# Minibinder variants against a hydrogenase maturation protease

The target was the hydrogenase maturation protease from Candidatus Bathyarchaeota archaeon.

Target sequence: MRSKKRLLILGPSFRRRKDDGLLPALERYDGIFFRIARKYLGNTKDVDVLVMVDDLTLVEGTAPLAYNAPKGNEWGKQEFSEEMIEKAKAKNEKFLREKLKNRKYLEVFLAMGKQYAQALPDLKQFNVKVVFPTYGGPGPKAQALKKWLSEG

Starting binder sequence: MSAKELMAFMMEYYNTDLDDKELEEFMKAMDGSDEEMAEIAKNIKKTVDLDENEKRVVDLAIDAAEEEDLELFDDLFLIVFKFLKKKGINLVN

Co-folded model of the target and the binder:
Amino acid sequence: MRSKKRLLILGPSFRRRKDDGLLPALERYDGIFFRIARKYLGNTKDVDVLVMVDDLTLVEGTAPLAYNAPKGNEWGKQEFSEEMIEKAKAKNEKFLREKLKNRKYLEVFLAMGKQYAQALPDLKQFNVKVVFPTYGGPGPKAQALKKWLSEG
Amino acid sequence: MSAKELMAFMMEYYNTDLDDKELEEFMKAMDGSDEEMAEIAKNIKKTVDLDENEKRVVDLAIDAAEEEDLELFDDLFLIVFKFLKKKGINLVN
């Protein structure tokens, strides 16, 4: 019997829990996509979670993170340098090759702004369908994530 | 005060920790395109009596919508949602 697996990749958010000590990455960040993920992941058994952290590198959703103040999301005036993006992309490609060595995903949902997606390798090389809602405001994108999680 | 410091202050001041009902209301209120959300913010600026910090948050939200920074825009409009709710104003979209 074939098991369908899906991968959710969340970008970092400005809103963060300030709890002392370590929290899982999925709990440390507290933006709208993270709240939807935490609320609706319990309704599914086939979704694994990655989180892109502030240096644009991927960690497991369960990876323990300390609090740090938000950065890289300064109002309209900050762009990630090409060097930073390419360095993160190379690291993320290695991470994804290792993770996908033992797991096959049919779909990947990107819950992030376009600026963070630049730090991902071309996901088509992994033979996955990519869901990346690229238009509409924050409401439609949040609803797309909710729907995707709920229909699994 | 920097934009980041203002956002952190306003998030705490207006208690932007949404319960499940508020989360659903917020998603419905933000059910517009980036252009529609920018127009909502501009209309709020014209029609609602805002203090200095609230005006600054609305200006930042307009800029975020125009720059298509969705995570920043989400956080800014969460603040807007909460202070409008405190003023008894429902978002139209």

None of these binders was made or assayed; all structures and outcomes are computed predictions.

## 1. D63K and D74E

Grafting D63K and D74E onto the starting binder improved its predicted grip on the target. In binder helix 5, Asp74 had rested against target Ile32 and Pro138. The longer glutamate lay against target Gly31 and Ile32 and hydrogen-bonded to the latter's backbone. Position 63, in helix 4, touched target Trp75 before and after. Glutamate's reach may have helped, but neither mutation was tried alone. This variant became the parent sequence.

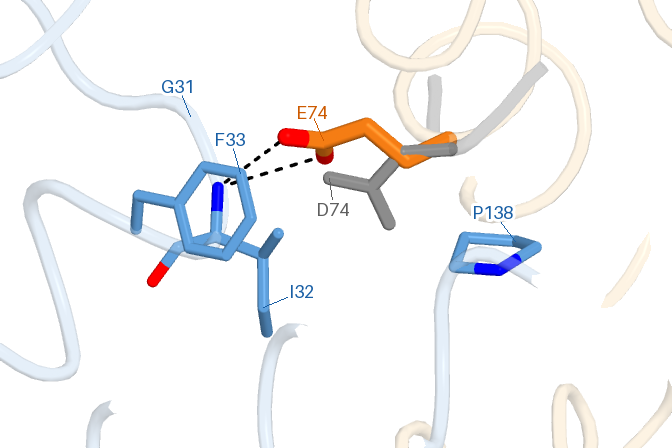
D74E, with the old side chain in gray, the new one in orange, and target Gly31, Ile32 and Pro138 in blue. These views use one predicted model apiece and draw its polar contacts as dashes; only those that persist from model to model count as bonds in the text.

## 2. D75F

The computed effect of D75F on binding was strongly favorable. Asp75, in binder helix 5, had touched target Phe14 and hydrogen-bonded to the backbone there and at Arg15. Phenylalanine gave up those bonds but stayed against Phe14, where an aromatic ring probably fitted better than a partly buried charge. Binder Tyr14 also gained contacts with target Arg15 and Arg16, while binder Asp17 lost its salt bridges. The mutation was carried forward.

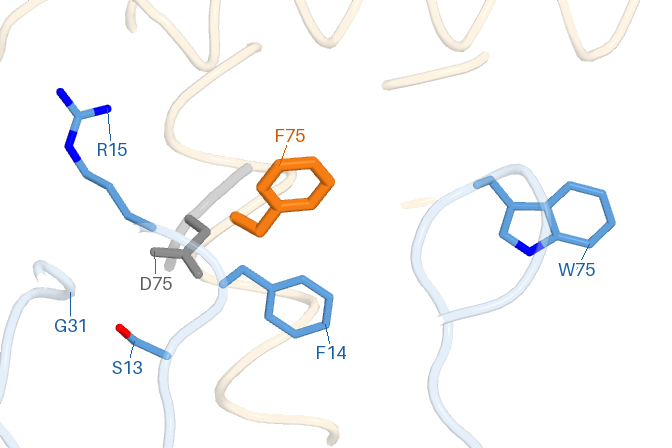
D75F beside target Ser13, Phe14 and Arg15.

## 3. Y14P, D34F and E71D

With Y14P, D34F and E71D, the binder's engagement with the target was predicted to be enhanced. In binder helix 3, Asp34 had only grazed target Gly136 and Gly137, whereas phenylalanine covered both and Pro138, plausibly because glycines leave backbone exposed to a flat ring. Binder Asp71, in helix 5, traded contacts with target Phe14 and Gly113 for a hydrogen bond to Tyr116. Proline at binder loop position 14 shed tyrosine's contacts. The contributions could not be separated, and all three mutations joined the parent sequence.

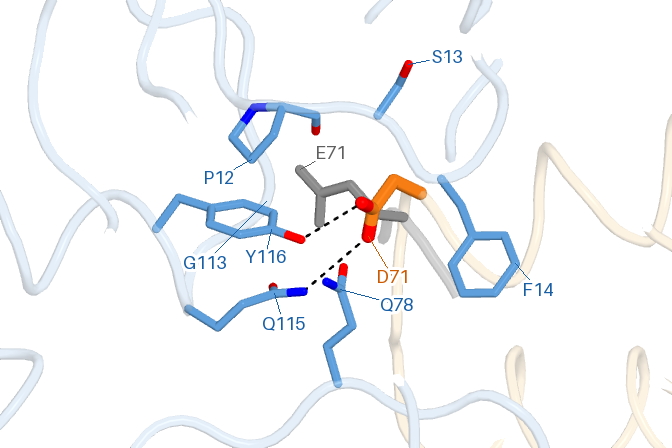
E71D among target Phe14, Gly113 and Tyr116.

## 4. M30Q

When M30Q was introduced into the parent sequence, predicted binding declined. Met30, in binder helix 2, had leaned on target Pro138 and shared a backbone hydrogen bond with target Gly139. Glutamine kept only the proline contact. A polar amide may have settled less well on this nonpolar surface, shifting the backbone. The variant was dropped.

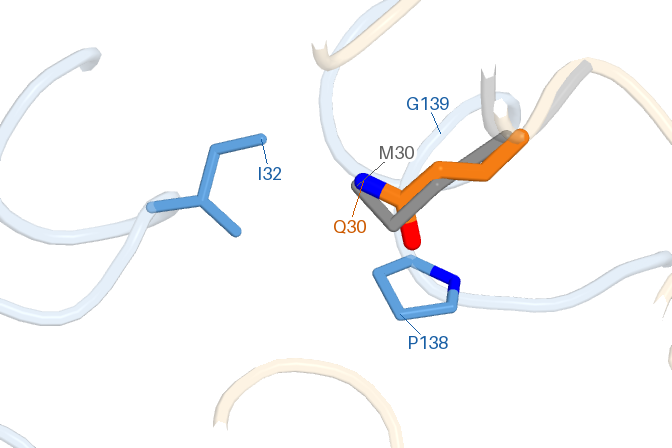
M30Q near target Ile32, Pro138 and Gly139.

## 5. L72R

For L72R, the modelled consequence was weaker binding. Leu72, in binder helix 5, had nestled among target Phe14, Trp75, Gly76 and Lys77. Arginine lost the tryptophan contact, and the salt bridge from binder Asp69 to target Lys77 disappeared. A positive charge probably suited neither the aromatic patch nor the adjacent lysine. Leucine was retained.

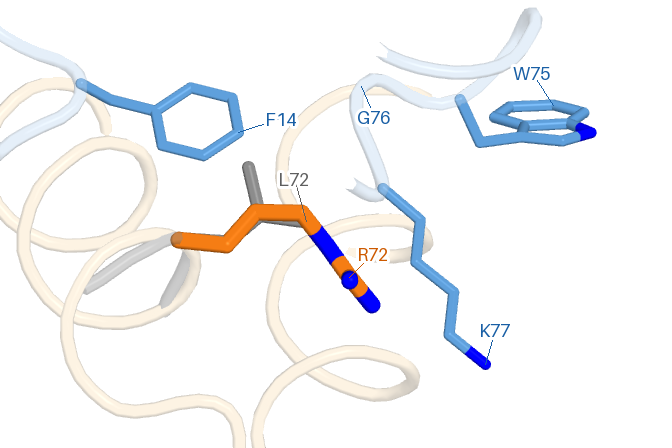
L72R with target Phe14, Trp75, Gly76 and Lys77.

## 6. L18I, E67D and L70F

According to the structural model, L18I, E67D and L70F together decreased binding. Binder Ile18, in a loop, engaged target Arg35, and binder Phe70, in helix 5, added target Ile32 to leucine's contacts. In helix 4, binder Asp67 left target Trp75 to pair with Lys77, which lost its bridge to binder Asp69. The added contacts apparently did not offset the losses, and none of the mutations was kept.

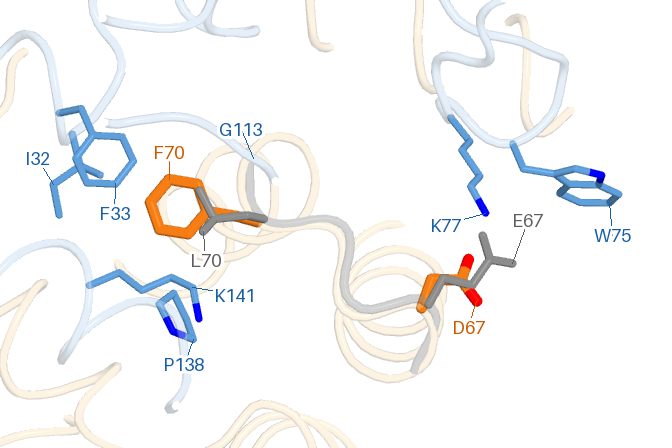
L70F and E67D with target Ile32, Phe33, Trp75, Lys77 and Pro138.

## 7. L78W

Placing L78W in the parent sequence loosened its predicted hold on the target. Leu78, in binder helix 5, had touched target Arg15, and tryptophan reached Arg35 as well. Binder Thr16 lost its contacts with both arginines, and binder Asp17 bridged to target Arg35 but approached the like-charged Asp30. The bulky ring may have displaced this binder loop. The mutation was discarded.

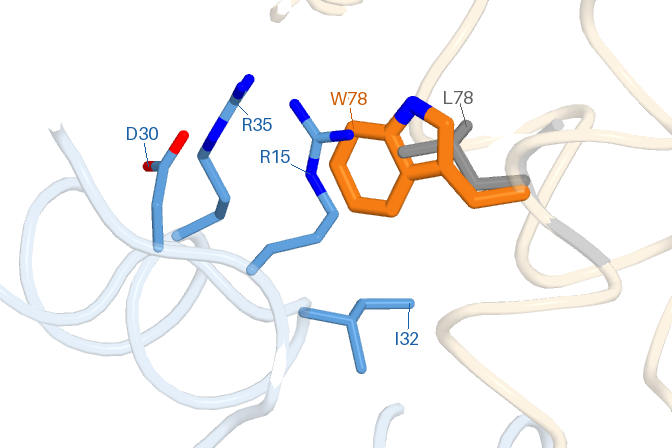
L78W near target Arg15, Asp30 and Arg35.

## 8. D20Q and E68M

The predicted effect of D20Q with E68M was unfavorable. In binder helix 2, Asp20 had formed a salt bridge with target Lys39, which glutamine replaced with hydrogen bonds to Lys39 and Tyr40. Methionine at binder loop position 68 lost a marginal contact with target Lys114. Removing acids near lysines plausibly weakened electrostatic attraction. The parent sequence stood.

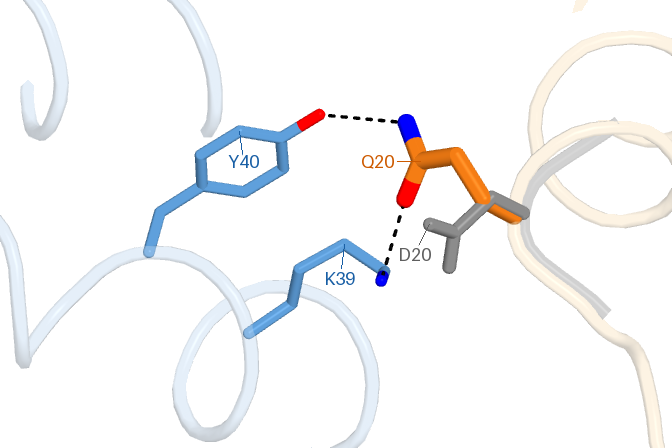
D20Q beside target Lys39 and Tyr40.

## 9. M7L and L60E

Once the binder took on M7L and L60E, its expected engagement was severely impaired. Position 7, in helix 1, switched from target Phe14 to Trp75. Glutamate at position 60, in helix 4, kept leucine's contact with that tryptophan and added a hydrogen bond, but binder Lys63, Glu67 and Leu72 all lost touch with the ring. The polar bond seemed a poor exchange for that packing, and the pair was rejected.

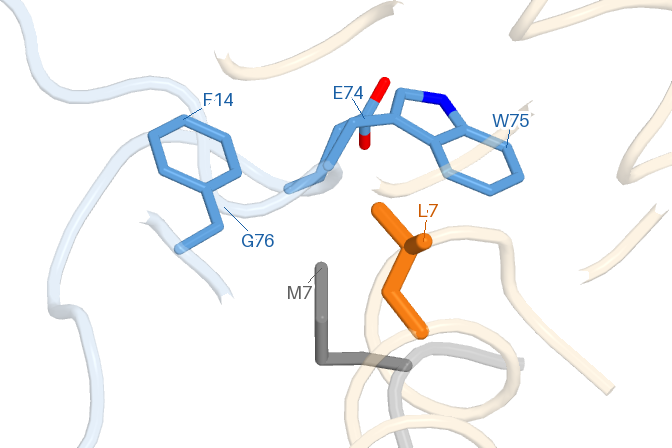
M7L with target Phe14 and Trp75.

## 10. D17G, E24P and E68I

When D17G, E24P and E68I entered the parent sequence, computed binding fell sharply. Proline removed the salt bridge between binder Glu24 and target Lys146 and, lacking an amide hydrogen, may have strained helix 2. In the binder's loops, position 17 still only brushed target Arg35, and position 68 lost its faint contact with target Lys114. No single cause was isolated, and the variant was set aside.

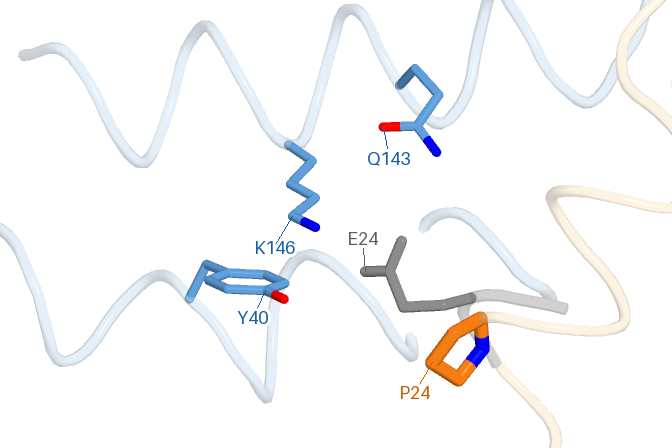
E24P near target Tyr40, Gln143 and Lys146.

## 11. M27N

The consequence of M27N was much weaker predicted binding. From binder helix 2, Met27 had spanned target Ile32, Ile36, Ala142 and Gln143. The shorter, polar asparagine only skimmed this largely hydrophobic pocket between target helices, probably leaving it underfilled. Methionine stayed.

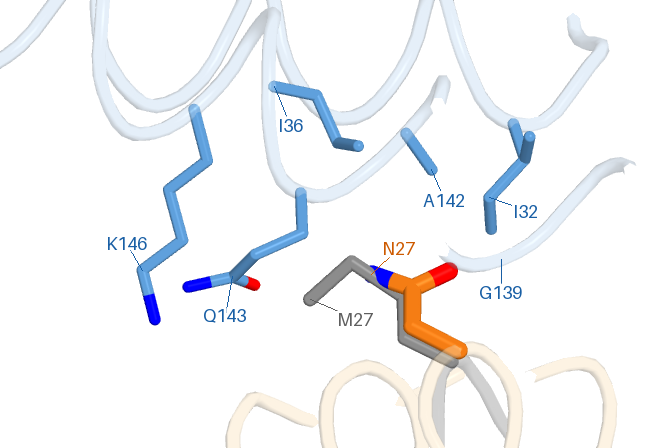
M27N among target Ile32, Ile36, Ala142 and Gln143.

## 12. L70R

In the structural model, L70R greatly decreased binding. Leu70, in binder helix 5, had sat against target Phe33, Pro138 and Lys141. Arginine kept the first two but lost the lysine, and binder Glu74 came away from target Pro138. Placing a positive charge in a nonpolar site beside a lysine was probably costly. The mutation was not adopted.

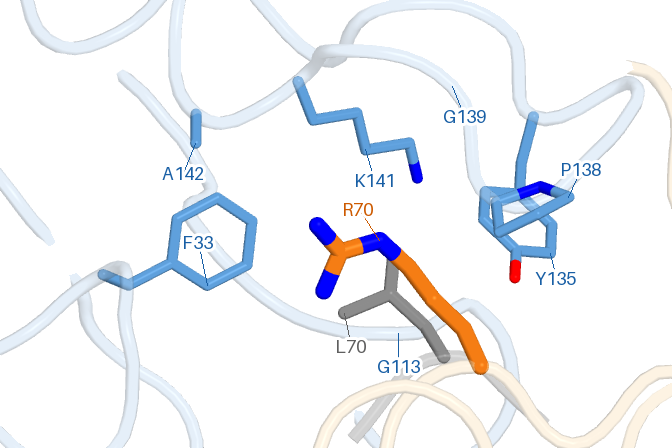
L70R with target Phe33, Pro138 and Lys141.

## 13. I79V

Adding I79V to the parent sequence loosened its modelled grip. Ile79, in binder helix 5, had made only glancing contact with target Arg15, and the smaller valine made none that persisted. Contacts around binder Thr16 rearranged, but these shifts did not clearly explain the decline. Isoleucine was kept.

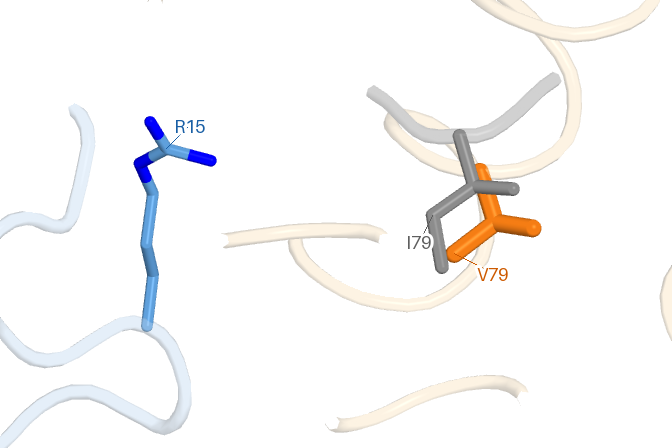
I79V near target Arg15.

## 14. D51T and F75D

The computed effect of D51T with F75D was strongly unfavorable. Binder loop position 51 had no stable target contact in either form. Aspartate at position 75 regained its hydrogen bonds to the backbone of target Phe14 and Arg15 and still touched both. The result mirrored variant 2, suggesting again that those bonds could not repay the cost of burying a charge. Neither mutation was retained.

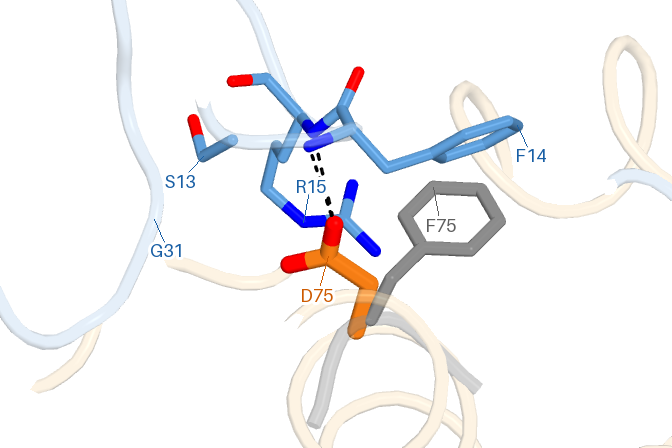
F75D beside target Ser13, Phe14 and Arg15.

## 15. F26V and F75H

With F26V and F75H, engagement with the target was predicted to be impaired. In binder helix 2, valine scarcely reached target Ile32, on which binder Phe26 had rested. Histidine at position 75 stayed against target Phe14 but lost the packing and backbone hydrogen bond with Arg15. Both mutations reduced hydrophobic surface, so either could have been responsible. The parent sequence was unchanged.

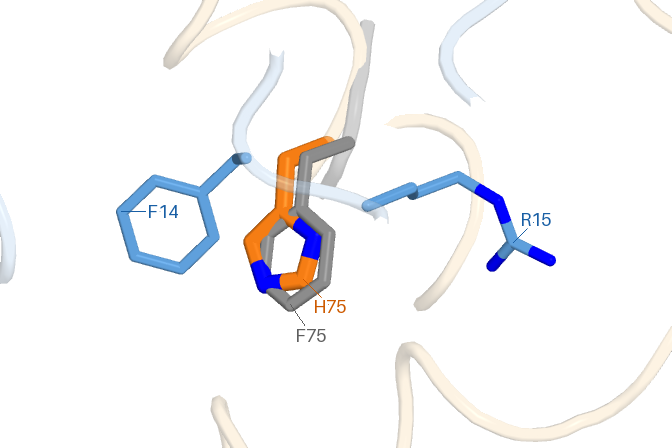
F75H with target Phe14 and Arg15.

## 16. E24I and L78A

On introduction of E24I and L78A, predicted binding declined steeply. Binder Ile24 could not replace the salt bridge to target Lys146, and binder Ala78 no longer reached target Arg15. Binder Thr16 also lost its hold on target Arg15 and Arg35. Lost charge pairing and lost packing may both have mattered, and the variant was dropped.

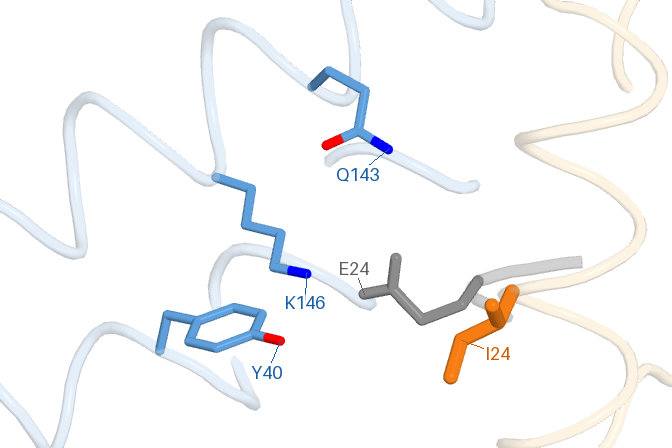
E24I near target Tyr40, Gln143 and Lys146.

## 17. L23I, E24G and K63P

For L23I, E24G and K63P, the modelled result was far weaker binding. In helix 2, binder Ile23 retained little of leucine's contact with target Ile32, and binder Gly24 lost the bridge to target Lys146. Binder Pro63 no longer met target Trp75. Glycine and proline also tend to destabilize helices, which may have compounded the losses. All three were discarded.

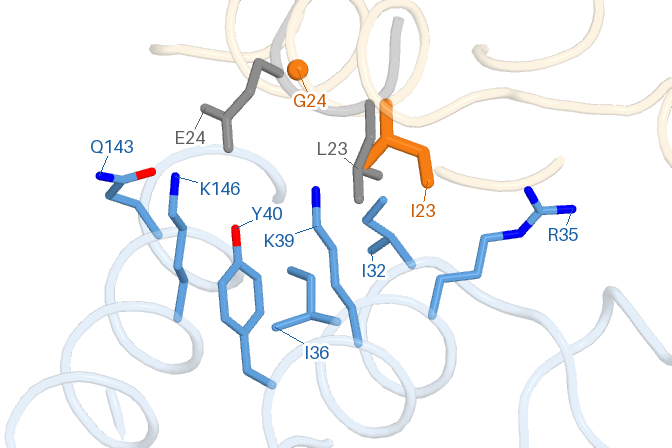
L23I and E24G with target Ile32, Arg35 and Lys146.

## 18. L18M and F75W

According to the model, L18M with F75W decreased binding. Methionine at binder loop position 18 turned a slight contact with target Arg35 into packing and a backbone hydrogen bond. Tryptophan at binder position 75 kept target Phe14 but, like histidine, lost Arg15, while binder Asp71 lost its hydrogen bond to target Tyr116. The larger ring may have fitted less well, though it was not tried alone. The pair was not carried forward.

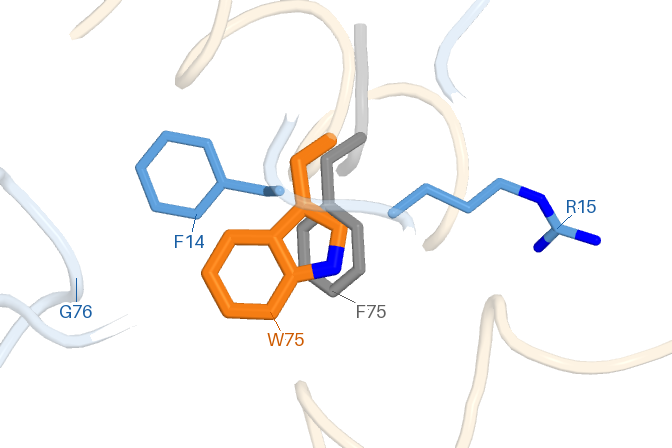
F75W beside target Phe14, Arg15 and Gly76.

## The resulting design

Variant 3 was the best overall. It carried Y14P, D34F, D63K, E71D, D74E and D75F, and its predicted binding was far better than that of the starting binder.

Final sequence: MSAKELMAFMMEYPNTDLDDKELEEFMKAMDGSFEEMAEIAKNIKKTVDLDENEKRVVDLAIKAAEEEDLDLFEFLFLIVFKFLKKKGINLVN

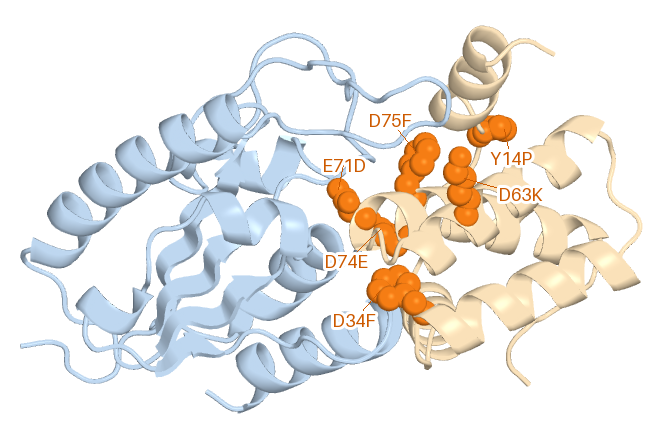
The whole final complex, with the target in pale blue, the binder in pale orange, and side chains that differ from the start as orange spheres.

The predictions favored well-fitted hydrophobic side chains at the center of the interface. Single mutations gave the clearest support to binder Phe75 on target Phe14, binder Met27 in the pocket by target Ile32 and Ile36, binder Leu70 on target Phe33, binder Leu72 between target Phe14 and Trp75, and binder Met30 on target Pro138. A polar or charged residue fared worse at each. Binder position 78, against target Arg15, preferred leucine to tryptophan.

Combined mutations gave more tentative support to binder Asp20 and Glu24 opposite target Lys39 and Lys146, binder Glu74 at the backbone of target Ile32, and binder Phe34 over the target's glycine loop. The same held for nonpolar packing by binder Met7, Leu23, Phe26 and Leu60.

The predictions argued against burying charge at binder positions 70, 72 or 75, enlarging side chains that already fitted, and, less certainly, removing the acids facing target lysines or putting proline or glycine in interface helices. Preserving hydrophobic packing generally appeared to matter more than adding hydrogen bonds.